Student: The target is lactoylglutathione lyase: MINKIHKIGIVTDNIEDAVDFYTQKLGLKVTERFSNEGDEDYVFLDAGGIILELMPQRTMGVAPGVHHISFKVDNLGIATQRLREQGVSITKEPIDVGGDTGISLSFFEGPNNLNLQLYSREERTT

The starting binder is a nanobody: DVQLQASGGGSVQAGGSLRLSCVASQNLPYDAVLGWYRQVPGSQRERVALIYERLTSYAGSVEGRFTISRDNAKNSIYLQMNNLKPEDSAVYYCRAWDRKDYWGQGTQVTVSS

Computed backbone of the complex, before any changes:
């Protein structure tokens, strides 16, 4: 069911200090930056094919630390249904959030209320 | 509980523009899924646009004409509607879901030919 970890979201109280650490000390590369109007950046880094997402504490409103883990699956609907049948708490049902990119997500709760996601991306036919 | 207040609807001629707003009574987390839906009497409510983090998606009938956005400082979700057509006439509802599912009361958009 799970192919690999897709992304780990990390809340930090200082985005640019964290970026400096991961790029300068660990040699990772920034692949994308994003912000809403007036907000600090969210920063995405490549870690051997896994995304590290640095998330600003000020916007997230939670304590710094690992916030969520996203798992890649081949079929989101099937994987979500299997989790539901096993009694896993599905917090957000499968939703297509990527439009033409084919990205779909579902959300569930792990042990100790850890935020978890299932992620899939289906290439749209042209 | 979160309450969503939709506004910005009205009557407009075909080819015109409207901007819908939806204000939440509480902060919406960045990772909430937000959207706009519309309903014509006698039909099911249909998805118009969604936004989640940096990702947006649109119904094919509105792609290129409508733009969803959010402003976290104002707890607001917007729908910019350009080049409106009579078939865009509907009640538009905003939606937010972050563990719970919340709907606005709707705002009427009427496009005359």
């Amino acid at each position: 069911m799970i192919n690999k970890i897709h992304k780990i979201g990390i809340v930090t109280d200082n985005i640019e200090d964290a970026v400096d650490f991961y790029t300068q000390k660990l040699g990772l590369k920034v692949t994308e930056r994003f912000s809403n109007e007036g907000d600090e950046d969210y920063v995405f880094l490549d870690a051997g094919g896994i995304i590290l997402e640095l998330m600003p504490q000020r916007t997230m409103g939670v304590a710094p630390g690992v916030h969520h883990i996203s798992f890649k699956v081949d079929n989101l609907g099937i994987a979500t249904q299997r989790l539901r049948e096993q009694g896993v708490s599905i917090t957000k049902e499968p939703i297509d959030v990527g439009g033409d990119t084919g990205i779909s997500l579902s959300f569930f709760e792990g042990p100790n209320n850890l935020n978890l996601q299932l992620y899939s991306r289906e290439e749209r036919t042209t | 509980d979160v309450q969503l207040q939709a506004s910005g609807g009205g009557s407009v001629q075909a080819g015109g523009s409207l901007r819908l707003s939806c204000v939440a009574s509480q902060n919406l987390p960045y990772d909430a899924v937000l959207g706009w839906y519309r309903q014509v009497p006698g039909s099911q409510r249909e998805r118009v646009a969604l936004i989640y983090e940096r990702l947006t998606s649109y119904a094919g009938s509105v792609e290129g004409r409508f733009t969803i956005s959010r402003d976290n400082a104002k707890n607001s979700i917007y729908l910019q509607m350009n080049n409106l057509k009579p078939e865009d006439s509907a009640v538009y509802y905003c939606r937010a879901w972050d563990r719970k599912d919340y709907w606005g009361q709707g705002t009427q958009v009427t496009v005359s030919s």

How does it sit?

Tutor: The structures and effects discussed here all come from computation, not experiment. Numbering runs sequentially along each chain, without an antibody scheme.

In CDR1, Tyr30 lies against the target's Phe34, Tyr42 and Met60. In CDR2, Tyr52 meets target Val97, Leu105 and Phe107, while Arg54 pairs with target Glu32. In CDR3, Trp97 rests on target Lys92 and Ile95.

Student: Does R95N favour or disfavour binding?

Tutor: It is predicted to favour binding, and becomes the baseline. Neither residue at this CDR3 position has a steady target contact, so the effect is presumably indirect. Elsewhere, binder Val33 moves from target Ile95 to Phe107, and binder Trp97 gains a hydrogen bond to the backbone of target Thr91.

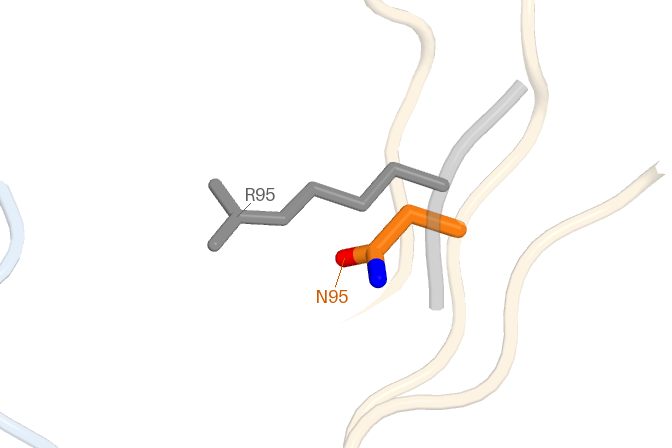
R95N, with the old side chain gray and the new one orange; target residues, blue in close-ups, are too distant to appear here. Here and below, any dashes link polar atoms that lie close in one sampled model; the text follows the consensus of the predictions, so the two can differ.

Student: Is binding preserved in the Y52M variant?

Tutor: No, predicted binding is reduced, so Tyr52 stays. Methionine still touches target Val97, Leu105 and Phe107, but lacks the hydrogen bond to target Gln117. Hydrophobic contact alone seems not to replace a ring with a polar tip.

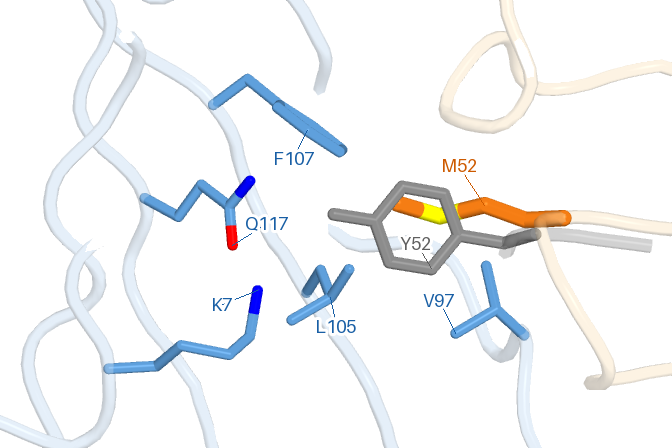
Y52M with target Val97, Leu105, Phe107 and Gln117.

Student: Is S57M an upgrade over the baseline?

Tutor: No, it's a predicted downgrade, and is dropped. Ser57 in CDR2 hydrogen-bonds to the backbone of target Asp96. Methionine lies along target Asp96, Val97 and Gly99, but that added contact apparently cannot repay the lost bond.

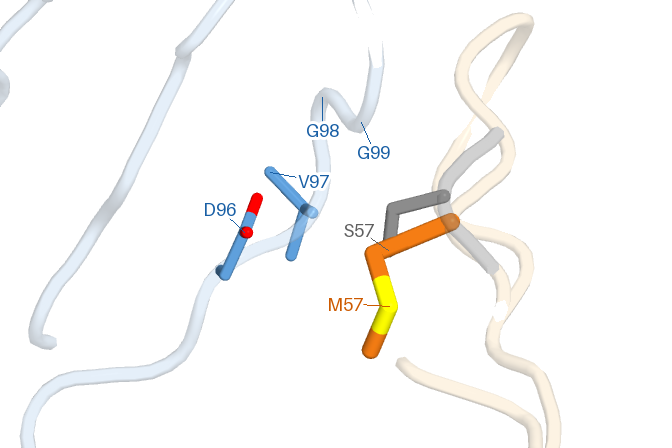
S57M with target Asp96, Val97, Gly98 and Gly99.

Student: Which way does binding move with R54S and L55Y together?

Tutor: Upward: predicted binding improves, and both CDR2 changes join the baseline. Ser54 gives up arginine's salt bridge to target Glu32 and its contact with target Phe34 and Phe44. Tyr55 keeps target Ile103 and trades Val97 for Thr101. Meanwhile, binder Tyr30 reaches target Phe44 and binder Asp31 pairs with target Lys7. Neither change can be credited alone.

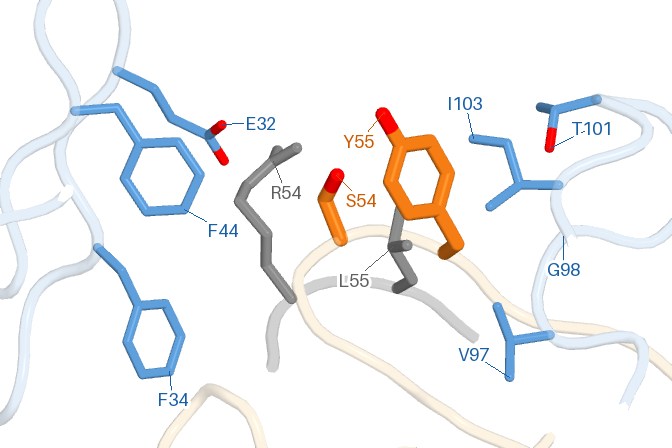
R54S and L55Y with target Glu32, Phe34, Phe44, Thr101 and Ile103.

Student: Does combining Y30L with L50K favour binding?

Tutor: It strongly disfavours modelled binding, and neither is kept. The nanobody shifts, and Leu30 touches only Tyr42 of the target's aromatic patch of Phe34, Tyr42 and Phe44. In CDR2, Lys50 exchanges leucine's contact with target Ile95 for a hydrogen bond to the target's Asp96 backbone, which binder Ser57 releases. This variant alone cannot apportion the blame.

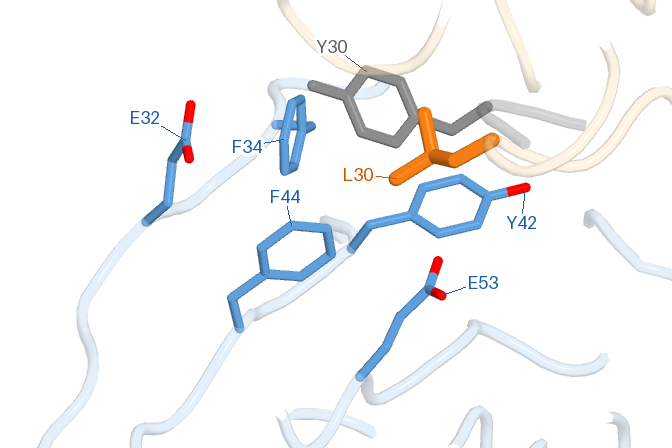
Y30L with target Phe34, Tyr42 and Phe44.

Student: Does Y30E preserve binding?

Tutor: No, computed binding is greatly reduced, so the baseline stands. Glutamate keeps the backbone hydrogen bond to target Tyr42 and still touches target Phe34, but loses Phe44. A negative charge is probably costly against these rings, which offer little in return for the water it sheds.

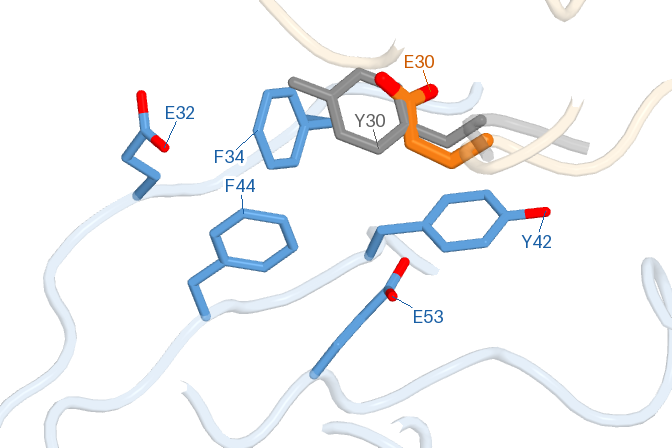
Y30E with target Glu32, Phe34, Tyr42, Phe44 and Glu53.

Student: Is S57R an upgrade?

Tutor: No, it's a large predicted downgrade, and serine stays. Arginine forms a salt bridge with target Asp96, but loses the backbone hydrogen bond and the contact with target Val97. As with methionine, this suggests that the target loop prefers a small partner for its backbone.

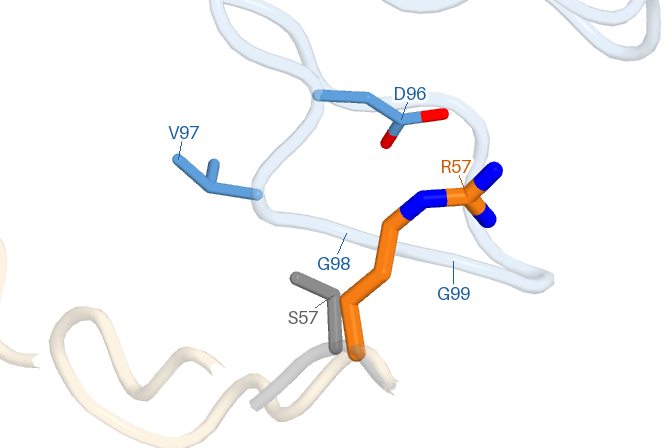
S57R with target Asp96, Val97 and Gly99.

Student: In which direction does D31L take binding?

Tutor: Steeply downward in the prediction, so Asp31 remains in CDR1. Leucine touches target Met60, His67 and His68 and removes a negative charge near target Glu53, but sacrifices the salt bridge to target Lys7. That pairing appears to be worth more.

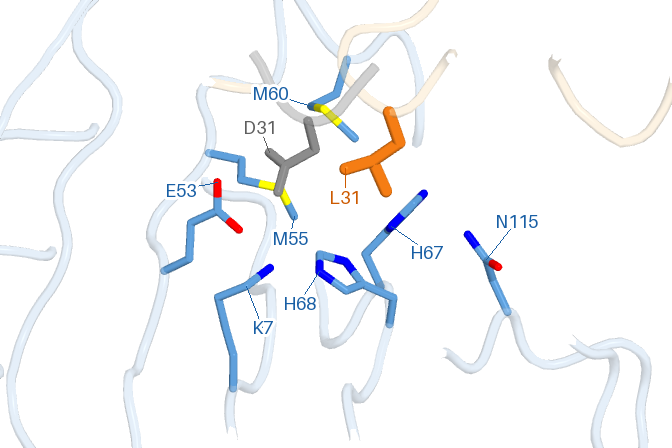
D31L with target Lys7, Glu53, Met60, His67 and His68.

Student: Does W97Q favour or disfavour binding?

Tutor: It is expected to disfavour binding heavily, and is discarded. Trp97 in CDR3 spans target Thr91, Lys92 and Phe107, whereas glutamine meets Lys92 and Ile95. Binder Tyr30 also loses its hold on target Tyr42. The broad indole ring may help seat the whole nanobody.

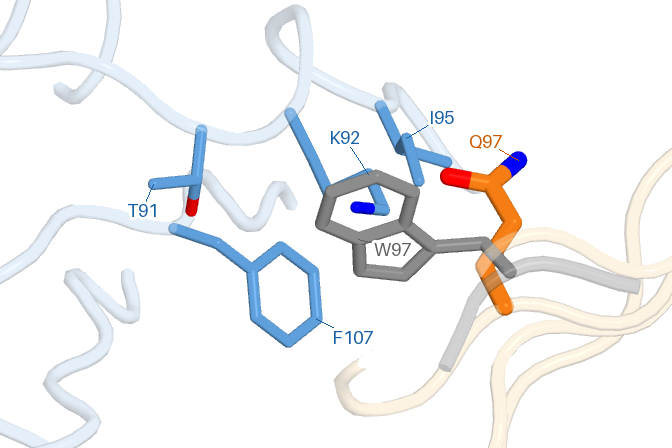
W97Q with target Thr91, Lys92, Ile95 and Phe107.

Student: Is binding preserved with Y55W plus R99V?

Tutor: No, predicted binding falls, and neither is carried forward. Trp55 meets the same target residues as tyrosine, Thr101 and Ile103. In CDR3, Val99 only grazes target Asn115, where arginine rests against it. Lost reach could matter, as could the bulkier ring, but the two aren't separated.

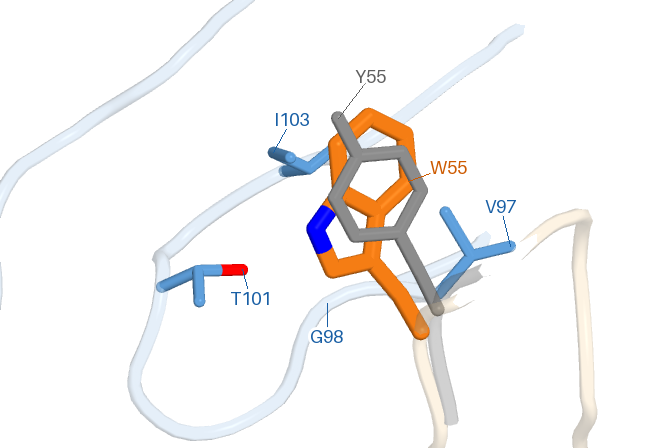
Y55W with target Val97, Thr101 and Ile103.

Student: Is Y30L by itself an upgrade?

Tutor: No, it's a sideways move in predicted binding, so tyrosine stays. Leucine keeps target Phe34, Tyr42 and Phe44, along with the backbone hydrogen bond, so an aromatic ring seems unnecessary here. This points to L50K, alone or in combination, as the trouble in the earlier pair.

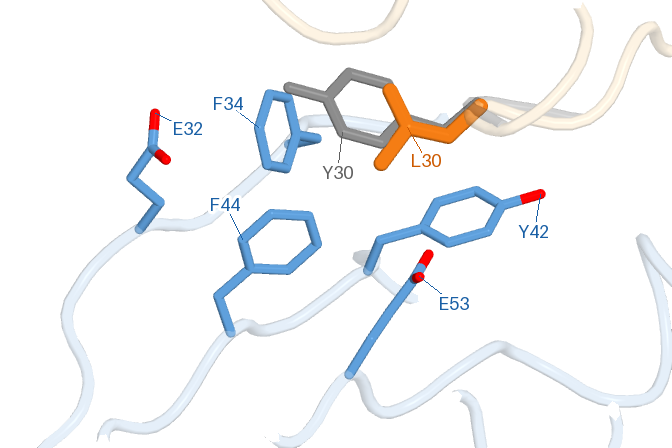
Y30L with target Phe34, Tyr42 and Phe44.

Student: Which way, if any, does binding go with Y30P?

Tutor: Upward: modelled binding improves, and Pro30 enters the baseline. Proline still touches target Phe34 and Tyr42, though it loses Phe44 and the backbone hydrogen bond. Its neighbours gain: binder Asn27 hydrogen-bonds to target Asn36 and Tyr42, and binder Pro29 settles against that same tyrosine. Proline's rigidity plausibly shapes CDR1 to suit this surface.

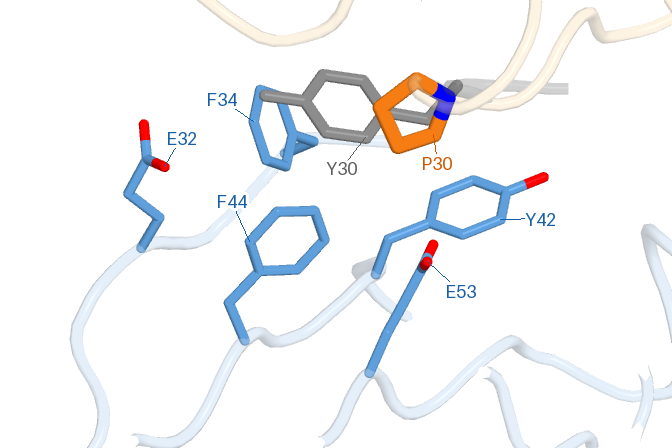
Y30P with target Phe34, Tyr42 and Phe44.

Student: Does Y52R favour binding?

Tutor: It sharply disfavours predicted binding, and isn't kept. Arginine retains target Val97 and Leu105, but loses the hydrogen bond to target Gln117 and brings a positive charge near target Lys7. Repulsion probably adds to the cost of removing tyrosine.

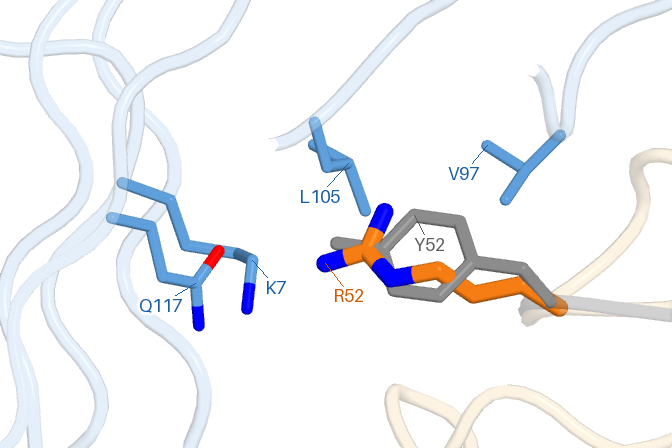
Y52R with target Lys7, Val97, Leu105 and Gln117.

Student: Is binding preserved in the variant with D31S and Y52V?

Tutor: No, it's predicted to be much weaker, leaving the baseline unchanged. Ser31 loses the salt bridge to target Lys7 and a hydrogen bond to target His68, and merely brushes Phe107 and Gln117. Val52 keeps target Val97 but not Leu105 or Gln117. Both losses could contribute, in unknown shares.

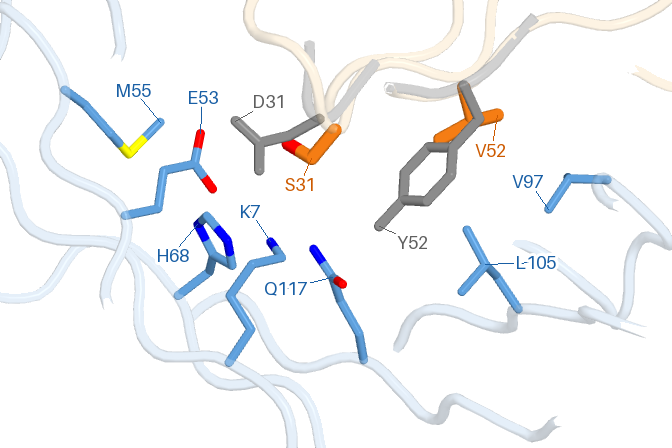
D31S and Y52V with target Lys7, His68, Val97, Leu105 and Gln117.

Student: Is D101V an upgrade over the baseline?

Tutor: No, it's a major computed downgrade, so aspartate stays. Asp101 in CDR3 forms a salt bridge with target Lys92, while valine makes no lasting contact. Binder Tyr52 also loses its bond to target Gln117, suggesting that the disturbance spreads.

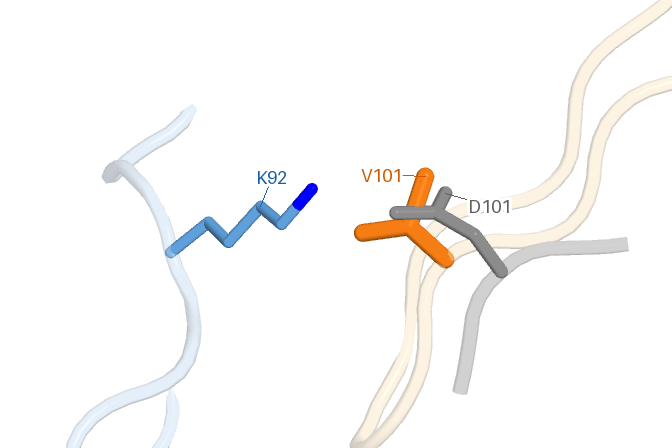
D101V with target Lys92.

Student: What is the direction for D101K?

Tutor: Downward: predicted binding deteriorates greatly, and the change is dropped. Lysine cannot pair with target Lys92 and finds no steady partner. The nanobody repositions, with binder Asp31 taking up that target lysine and binder Asn27 losing its hydrogen bonds. Both replacements suggest that the Asp101 salt bridge is an anchor.

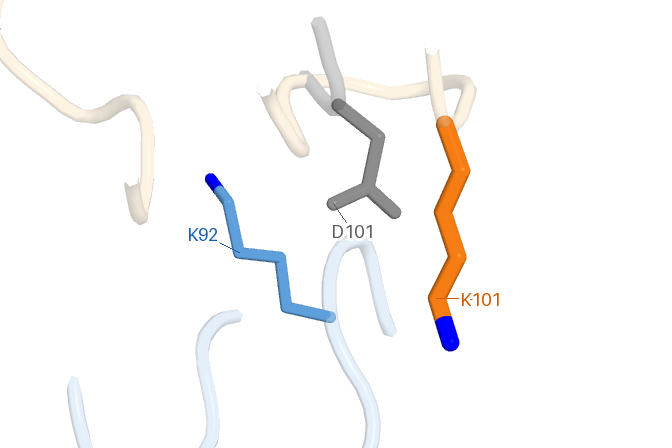
D101K with target Lys92.

Student: Does E53W favour or disfavour binding?

Tutor: It disfavours binding in the prediction, so glutamate stays. The binder's Glu53, in CDR2, pairs with target Lys7 and lies against target Phe34 and Phe44. Tryptophan keeps only Phe44. Removing a like charge near target Glu32 apparently doesn't compensate.

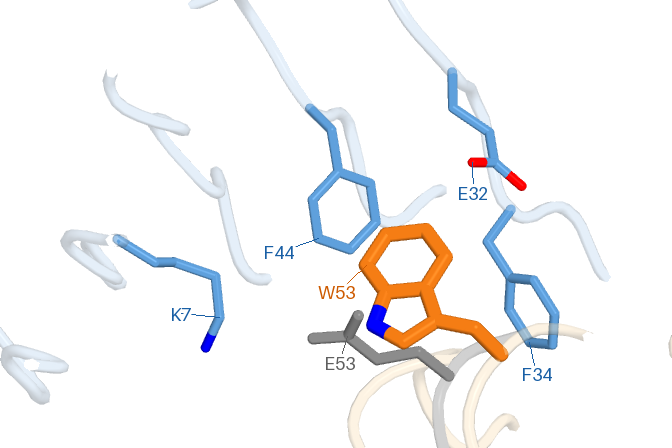
E53W with target Lys7, Glu32, Phe34 and Phe44.

Student: Is binding preserved with N27Q?

Tutor: Yes, predicted binding is essentially preserved, though the baseline keeps Asn27 in CDR1. Glutamine retains the hydrogen bond to target Asn36 and the contact with target Thr59. It loses the bond to target Tyr42, which therefore looks dispensable.

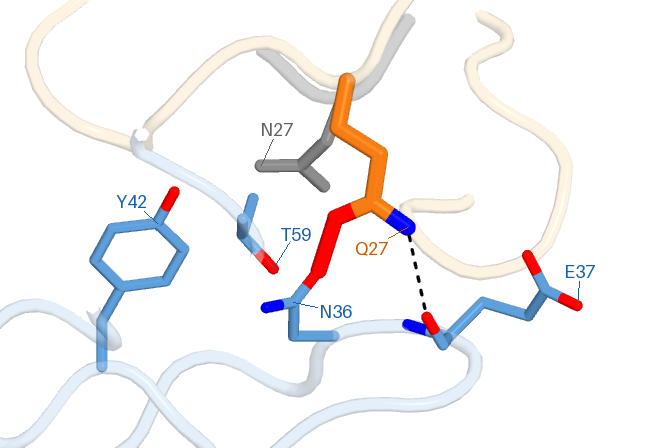
N27Q with target Asn36, Tyr42 and Thr59.

Student: Is E53Y an upgrade?

Tutor: No, it's a steep predicted downgrade, and is set aside. Tyrosine keeps target Phe34 and Phe44 and hydrogen-bonds to the target's own Glu53. However, target Lys7 loses its salt bridges to both binder positions 53 and 31, which may explain why this fares worse than tryptophan.

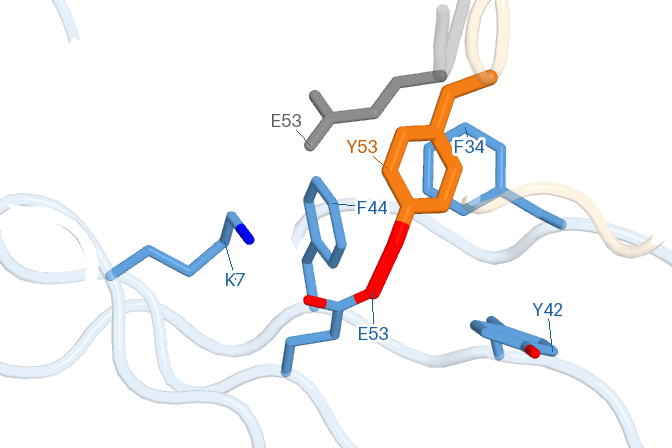
E53Y with target Lys7, Phe34, Phe44 and Glu53.

Student: Which design is best overall?

Tutor: The one carrying R95N, R54S, L55Y and Y30P. It is predicted to bind far better than the start, and its interface is modelled with confidence.

Its sequence is: DVQLQASGGGSVQAGGSLRLSCVASQNLPPDAVLGWYRQVPGSQRERVALIYESYTSYAGSVEGRFTISRDNAKNSIYLQMNNLKPEDSAVYYCNAWDRKDYWGQGTQVTVSS

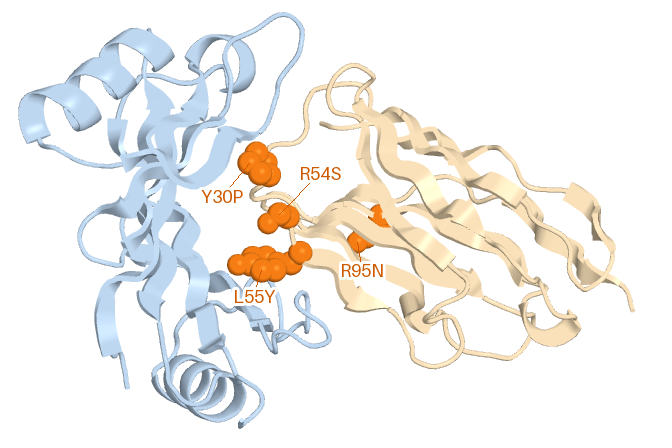
The final complex, with the target pale blue, the binder pale orange and the side chains that differ from the start as orange spheres.

Student: What does this target want from a binder?

Tutor: The predictions favour acidic partners for two target lysines: binder Asp31 and Glu53 for Lys7, and binder Asp101 for Lys92. They also favour large aromatic side chains at two sites, with binder Trp97 across target Thr91, Lys92 and Phe107, and binder Tyr52 on target Val97 and Leu105, within bonding reach of Gln117. At binder position 57, a small serine suits the backbone of target Asp96.

Against target Phe34 and Tyr42, binder position 30 does best with proline, accepts tyrosine or leucine, and fares badly with glutamate. Position 27 accepts either amide. The binder's Ser54 and Tyr55 are supported only as a pair, and its Asn95 seems to help indirectly.

The predictions argue against placing an acid at position 30, bringing a positive charge near target Lys7 or Lys92, or shrinking the aromatic residues at 52 and 97. They also discourage trading the lysine-pairing acids or the Ser57 hydrogen bond for extra hydrophobic bulk.